# Editing an antibody Fv against a HEAT repeat protein

The binder covers a patch of helices and connecting loops on a HEAT repeat domain-containing protein from a marine sediment metagenome. The surface mixes aliphatic side chains with lysines and glutamates. All structures and binding changes here are computed predictions, not bench measurements.

Target: MAENKDVEGLIGVLIHNKNKHIVKRAIFALGEIKDKKAVEPLIEVGLKSGLITIRSAAIRALGDIGSNEAVKPLTMLMNDEKEKLNVREEISEVLGKIASEEVVTSLIAALG

Starting Fv: VH: EVQLQQSGAELVKAGASVKLSCPASGLTFNRYSYHWVKQRPEQGLEWIGRIGVADGDTKFDPKFQGKATITADTSSNTAYLQLSSLTSEDTAVYYCARSRGAVFDYWGQGTTLTVSS VL: DIQMTQSSSSFSVSLGDRVTITCKATEDIDDILAWYQQKPGSAPRLLISGASNLETGVPSRFSGSGSGKDYTLSITSLQTEDVATYYCQQDYTDTVTFGGGTKLEIK

A model of the two together, with the target as the first chain:
Amino acid sequence: MAENKDVEGLIGVLIHNKNKHIVKRAIFALGEIKDKKAVEPLIEVGLKSGLITIRSAAIRALGDIGSNEAVKPLTMLMNDEKEKLNVREEISEVLGKIASEEVVTSLIAALG
Amino acid sequence: EVQLQQSGAELVKAGASVKLSCPASGLTFNRYSYHWVKQRPEQGLEWIGRIGVADGDTKFDPKFQGKATITADTSSNTAYLQLSSLTSEDTAVYYCARSRGAVFDYWGQGTTLTVSS
Amino acid sequence: DIQMTQSSSSFSVSLGDRVTITCKATEDIDDILAWYQQKPGSAPRLLISGASNLETGVPSRFSGSGSGKDYTLSITSLQTEDVATYYCQQDYTDTVTFGGGTKLEIK
């Protein structure tokens, strides 16, 4: 299957495409696929986007993927007073989601 | 952290070619686009073109078609700008920059090119 | 290609001034607009992305606004370090263009 090509293609859209609607859909798809390859580009391009709708989409996608790699960048953005309050609150929800997945992973490892 | 450490100043004779380098460090080089921007003395910024490293795709401002070639080497994480058939009009500072979406968030320090008769 | 026009090439300014720099695109660029600051001998520095988003480390006295074809960079309470040349830039059509630049000079 071309799943890796699909992920790399979506990452390419995130990084290079100029149409915010197409970029937003690519971010949503990356969150659904949950491939950790998307984490670095979502942090570097999505979270840093000048467009609030793209930042919000990236925050949600990072929560859906659940990688610890996103915790520090998301925490920094949540504490940034220049960021909109509703976006900062969304980050809080996402960080809770990532933390919950860590607990489940740790329990599975301990029971194994 | 991301750094674009451009090659040093160049003095080149008219009619020759030159290849400028932009090694990148502190980031995933292969996924991003690298752009070249020209600035003549006391003049504004002119976009030359870019390369998408992942697919090797290039695009140029029409004014630089046939003048400029942009390449990337993933083994050294370096973007290159080659300028051919140099004239005094090519005397300028040349910047490389990484794009994040539609903006240039990291810039090299610039390479001064002087074209002599 | 989309052309970017900054109608003023220079302003004479005083410290503490409110300064407004304009940029006009030939087509609607859907807020795909950036502002850069450049001091002599240095590379440009990204200030604003998405027409109005202040980049990390940029002082809050800078702001960006506008939509469609017409965009503005504002500096409130001008400081010495803000004396520079400012460029707008679009990449809506994957062919990048810059405005001609607006240089701030002390009276």

Binder residues carry H: or L: for the heavy or light chain, and unprefixed residues are the target's. Numbering is sequential along each chain. Each variant is compared with the template, the best design so far.

## H:Y32→Q and H:S33→G

In CDR-H1, H:Y32 rests against I15 and V45 and hydrogen-bonds to E40, while H:S33 hydrogen-bonds to H16. The variant is predicted to bind far more weakly, with no reliable placement on the target. Losing the aromatic ring, the hydroxyl or both may be responsible.

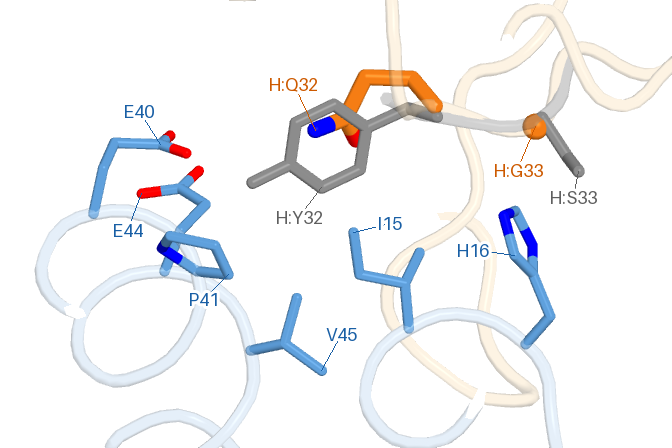
H:Y32→Q and H:S33→G near I15, H16, E40 and V45, with old side chains gray, new ones orange and target residues blue. Here and below, any dashes link polar atoms that lie close in one sampled model; the description keeps to bonds found in a majority of the models.

## L:N53→T

L:N53 in CDR-L2 lies against G50 and hydrogen-bonds to R55. With threonine, the Fv is predicted to bind more tightly, and this becomes the template. Both contacts persist and a hydrogen bond to the G50 backbone appears, although H:A102 eases away from K18. The short, branched side chain probably positions its hydroxyl well for this loop.

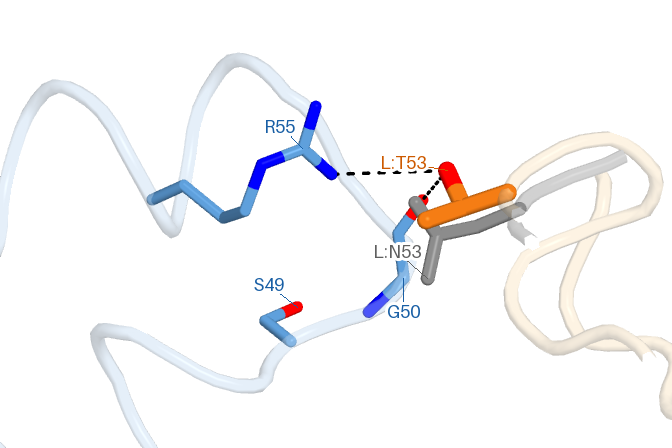
L:N53→T beside S49, G50 and R55.

## H:R98→Y and L:D30→W

H:R98 in CDR-H3 lies along E44 and forms a salt bridge with it, and L:D30 in CDR-L1 pairs with K20. Much weaker binding is predicted, so the edits are dropped. The complex is too uncertain to read, but neither neutral ring can replace a charge pair.

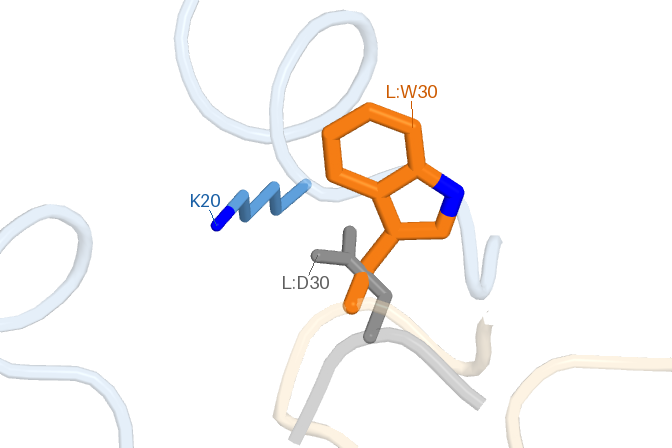
L:D30→W near K20.

## H:A102→L and L:D91→N

H:A102 in CDR-H3 only grazes K18, whereas L:D91 in CDR-L3 presses against it in a salt bridge. This pair is predicted to bind far more weakly. The Fv docks differently, with the leucine against N86 and the asparagine making a backbone hydrogen bond to that residue. Removing the charge that holds K18 may help unseat the original pose.

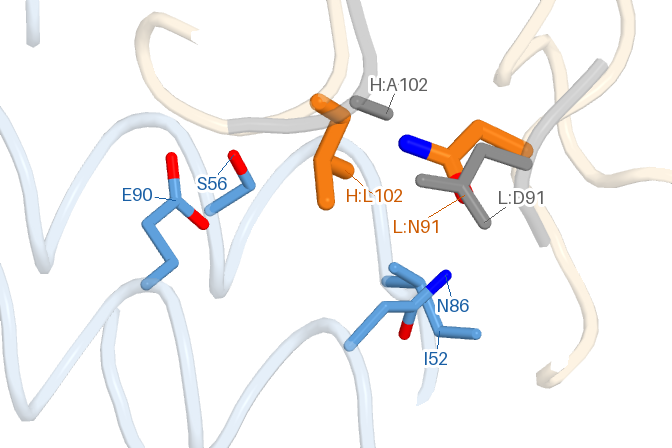
H:A102→L and L:D91→N with I52, S56, N86 and E90, the old binder overlaid on the variant's pose.

## L:D91→N and L:D94→E

Both CDR-L3 aspartates form salt bridges with K18. The prediction is again for far weaker binding, with no trustworthy pose. L:D91→N is shared with the previous variant, which casts suspicion on it, though the longer glutamate could also contribute.

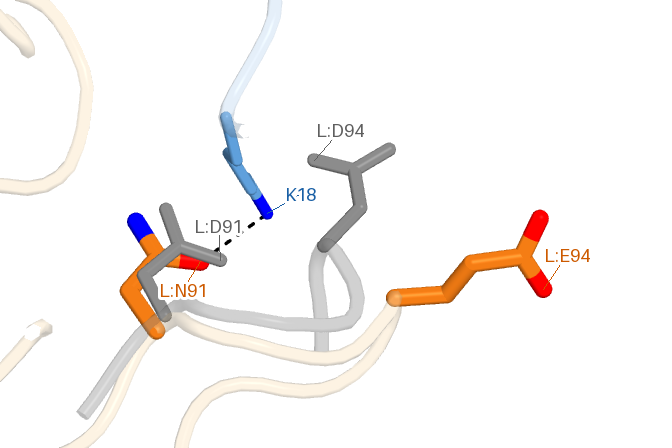
L:D91→N and L:D94→E around K18.

## L:S52→D

L:S52 in CDR-L2 has no lasting contact with the target. Aspartate here is predicted to bind more weakly and is not kept. It only brushes G50, and framework residue L:V58 loses a backbone hydrogen bond to K82. The added charge seems to find no partner.

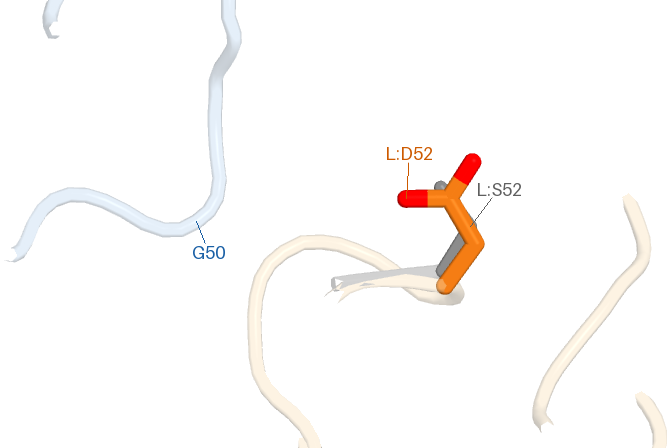
L:S52→D beside G50.

## H:Y106→N and L:D31→S

H:Y106 in CDR-H3 skims E44 and K48, and L:D31 in CDR-L1 skims L51. The variant is expected to bind much more weakly and has no dependable pose. Such faint contacts do not explain the drop; either residue may support its loop's shape.

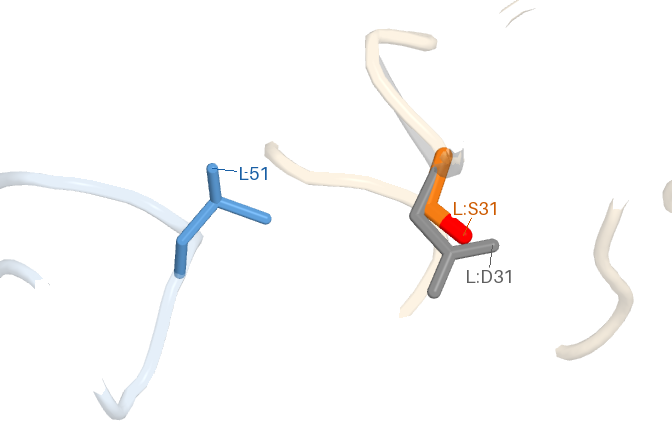
L:D31→S near L51, overlaid on the template's pose.

## H:R98→Y and H:R100→Y

H:R98 pairs with E44, while H:R100, also in CDR-H3, lies across V45 and K48 and hydrogen-bonds to the K48 backbone. With tyrosines, predicted binding is far weaker and the docking is unresolved. Arginine's flexible stem and charged tip probably suit this helix better, though neither edit is tested alone.

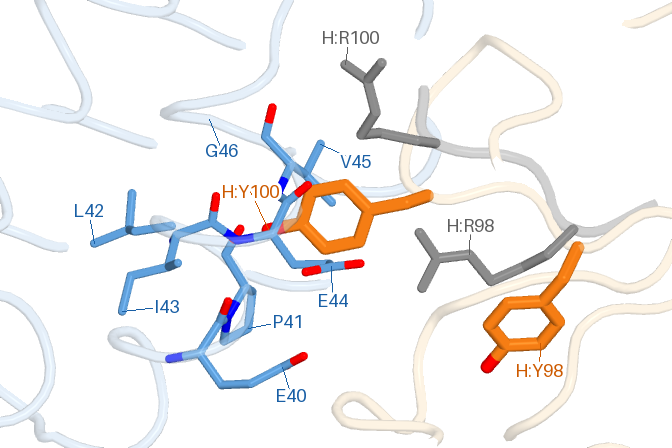
H:R98→Y and H:R100→Y by E40, E44 and V45, overlaid on the template's pose.

## H:A102→F

The small H:A102 has only a glancing contact with K18. Phenylalanine is predicted to bind far more weakly, and the template stays. No credible pose emerges, so the cause is unclear; this template may not accommodate the ring.

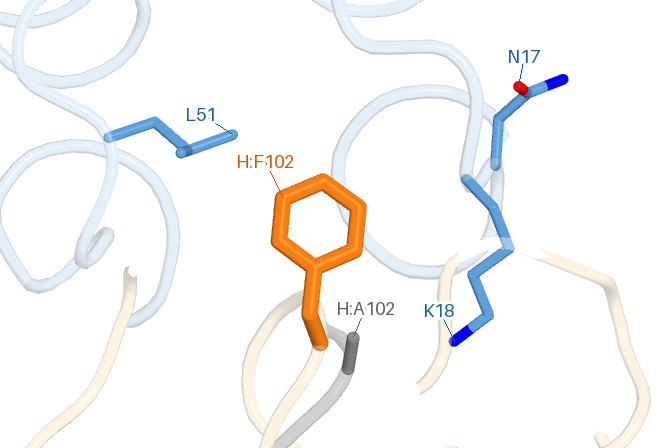
H:A102→F near N17, K18 and L51.

## H:G52→I and H:S99→D

Neither H:G52 in CDR-H2 nor H:S99 in CDR-H3 touches the target consistently. Together the edits are predicted to bind more tightly, and both enter the template. The isoleucine settles against H16, the aspartate forms a salt bridge with K18, and H:R100 gains contact with E44. Meanwhile H:S33 loses its bond to H16 and L:D94 its bridge to K18. The new partners apparently outweigh the old, but the credit cannot be divided.

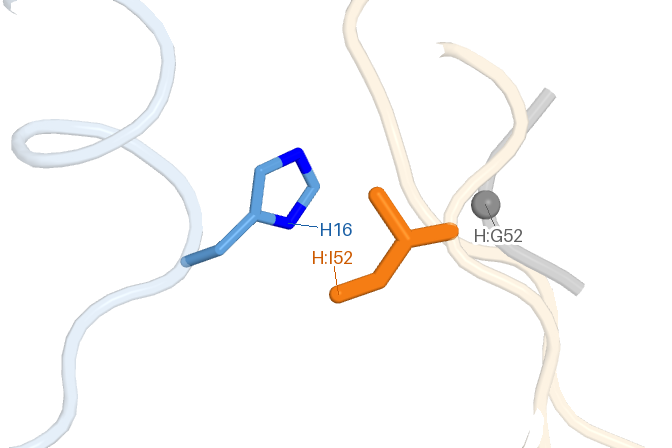
H:G52→I beside H16.

## H:G101→S and L:G50→N

H:G101 in CDR-H3 now lightly touches I15 and V45, and L:G50 in CDR-L2 does the same at the target's G50 and L51. Far weaker binding is computed for this variant. The serine grazes L14, I15 and V45, and the asparagine meets L51. L:D91 gains a backbone hydrogen bond to K18, but the H:D99–K18 and L:D30–K20 salt bridges break, and H:R98 nears the like-charged K48. Added bulk at either glycine may displace the loops.

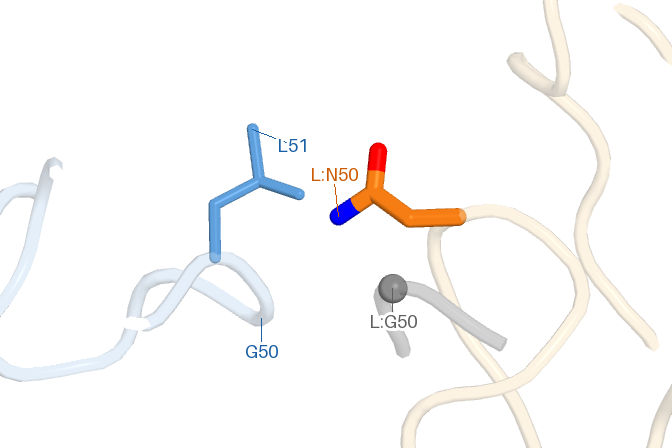
L:G50→N against the target's G50 and L51.

## H:D55→N and H:A102→F

H:D55 in CDR-H2 makes no steady contact, and H:A102 still just reaches K18. The Fv is predicted to bind more tightly, and both edits carry forward. The asparagine stays clear of the target, while the ring nestles among K18, K20, V23, L51 and I54. L:D30 engages K20 more closely and L:I32 meets L51, although H:Y32 loses its bond to E40 and H:R100 lifts off E44 and V45.

Burying the ring among aliphatic groups plausibly helps. Yet the same edit alone fared much worse earlier, so any benefit seems to depend on H:D55→N, the intervening H:G52→I and H:S99→D, or some combination.

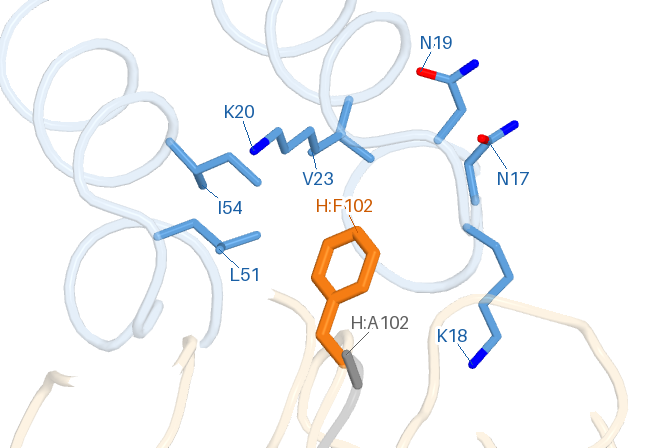
H:A102→F among K18, K20, V23, L51 and I54.

## L:S49→D and L:G50→L

Framework residue L:S49 brushes the target's G50, and L:G50 brushes G50 and L51. The pair is predicted to bind much more weakly. The aspartate hydrogen-bonds to the G50 backbone, the leucine leans on G50 and L51, and H:Y32 regains E40. However, H:F102 loses V23 and L51, which suggests that crowding here pries the ring from its site.

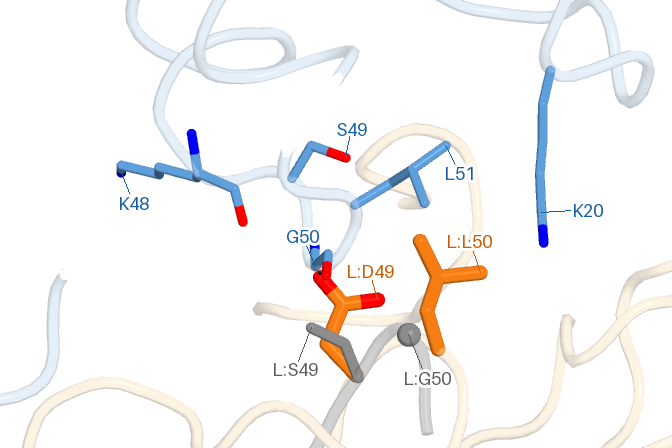
L:S49→D and L:G50→L near the target's K48, S49, G50 and L51.

## L:S49→Y

L:S49 sits at the edge of contact with G50. Tyrosine alone gives far weaker predicted binding. It covers K48, S49 and G50 and hydrogen-bonds to the K48 backbone, while H:R100 loses its own bond there and ends up near the lysine's positive charge. H:F102 also leaves K20, and H:R31 leaves P41. The tyrosine appears to compete with the heavy chain for space.

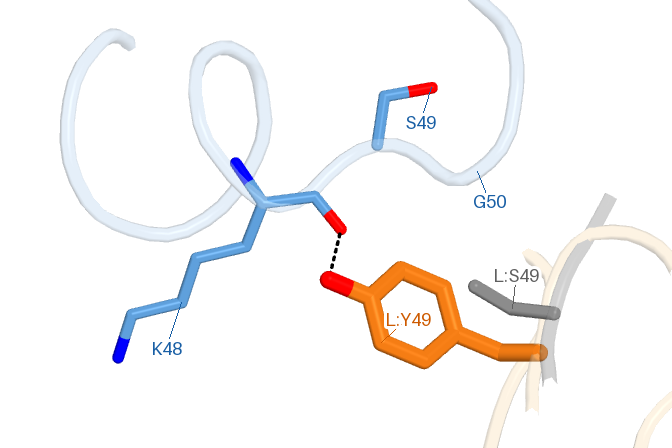
L:S49→Y against the target's K48, S49 and G50.

## L:D30→K

L:D30 holds K20 through close contact, a salt bridge and a backbone hydrogen bond. Reversing the charge leaves predicted binding about the same, and the template is retained. Only the backbone bond survives, so the salt bridge looks dispensable in this template, perhaps because it is exposed to water.

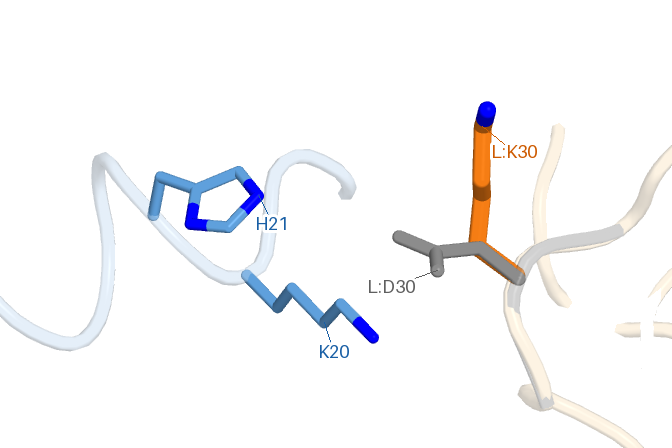
L:D30→K near K20 and H21.

## L:T53→I

L:T53 rests on G50 and hydrogen-bonds to its backbone and to R55. The isoleucine variant is predicted to bind more weakly. It keeps the G50 contact but neither hydrogen bond. H:F102 slips off V23 and L:D30 loosens on K20, though H:R31 gains a salt bridge with E40. Since both side chains are branched, threonine's advantage probably lies in its hydroxyl.

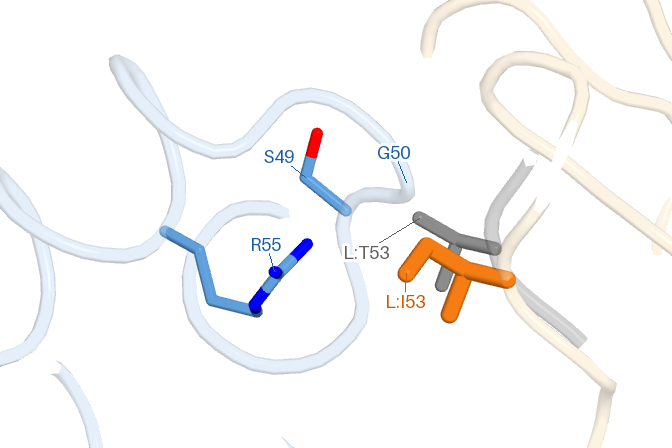
L:T53→I beside S49, G50 and R55.

## L:D94→S

L:D94 by now only grazes K18. With serine, binding is predicted to be essentially unchanged, and the edit is not adopted. The serine has no steady contact, and L:D91 moves closer against K18. With L:D91 and H:D99 in place, this aspartate is likely redundant.

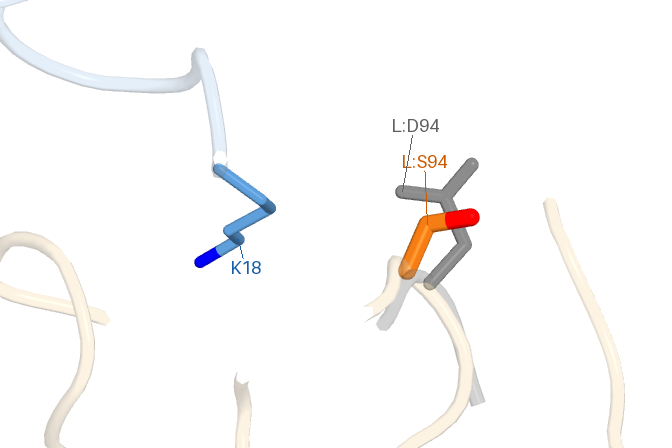
L:D94→S near K18.

## What this target wants from a binder

The best design carries H:G52→I, H:D55→N, H:S99→D, H:A102→F and L:N53→T. It is predicted to bind far more tightly than the starting Fv, with a confidently modelled interface.

Final Fv: VH: EVQLQQSGAELVKAGASVKLSCPASGLTFNRYSYHWVKQRPEQGLEWIGRIIVANGDTKFDPKFQGKATITADTSSNTAYLQLSSLTSEDTAVYYCARDRGFVFDYWGQGTTLTVSS VL: DIQMTQSSSSFSVSLGDRVTITCKATEDIDDILAWYQQKPGSAPRLLISGASTLETGVPSRFSGSGSGKDYTLSITSLQTEDVATYYCQQDYTDTVTFGGGTKLEIK

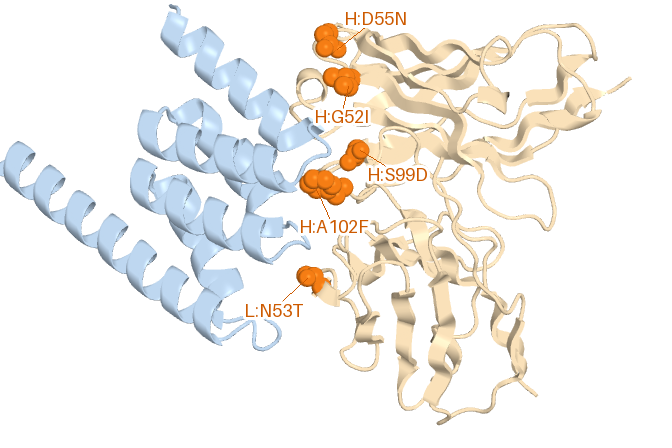
The final complex, with the target pale blue, the binder pale orange and side chains that differ from the start as orange spheres.

The predictions favor acids at H:99 and L:91 around K18, and arginines at H:98 and H:100 to meet E44 and the K48 backbone. In CDR-H1, H:R31 pairs with E8 and lies over I11, I15 and P41, while the H:Y32 ring covers I15 and V45. An aliphatic side chain at H:52 suits H16. Phenylalanine at H:102 fills the site by V23, L51 and I54, but is favored only alongside the other heavy-chain edits. Most of these preferences rest on paired edits or modelled contacts alone.

At L:53, the predictions favor a small hydroxyl-bearing side chain that reaches G50 and R55. They disfavor bulk at L:49, an acid at L:52 and, less certainly, replacing the glycines at L:50 and H:101. L:30 and L:94 appear tolerant in the final design. Above all, they argue against new contacts that displace CDR-H3 from its partners.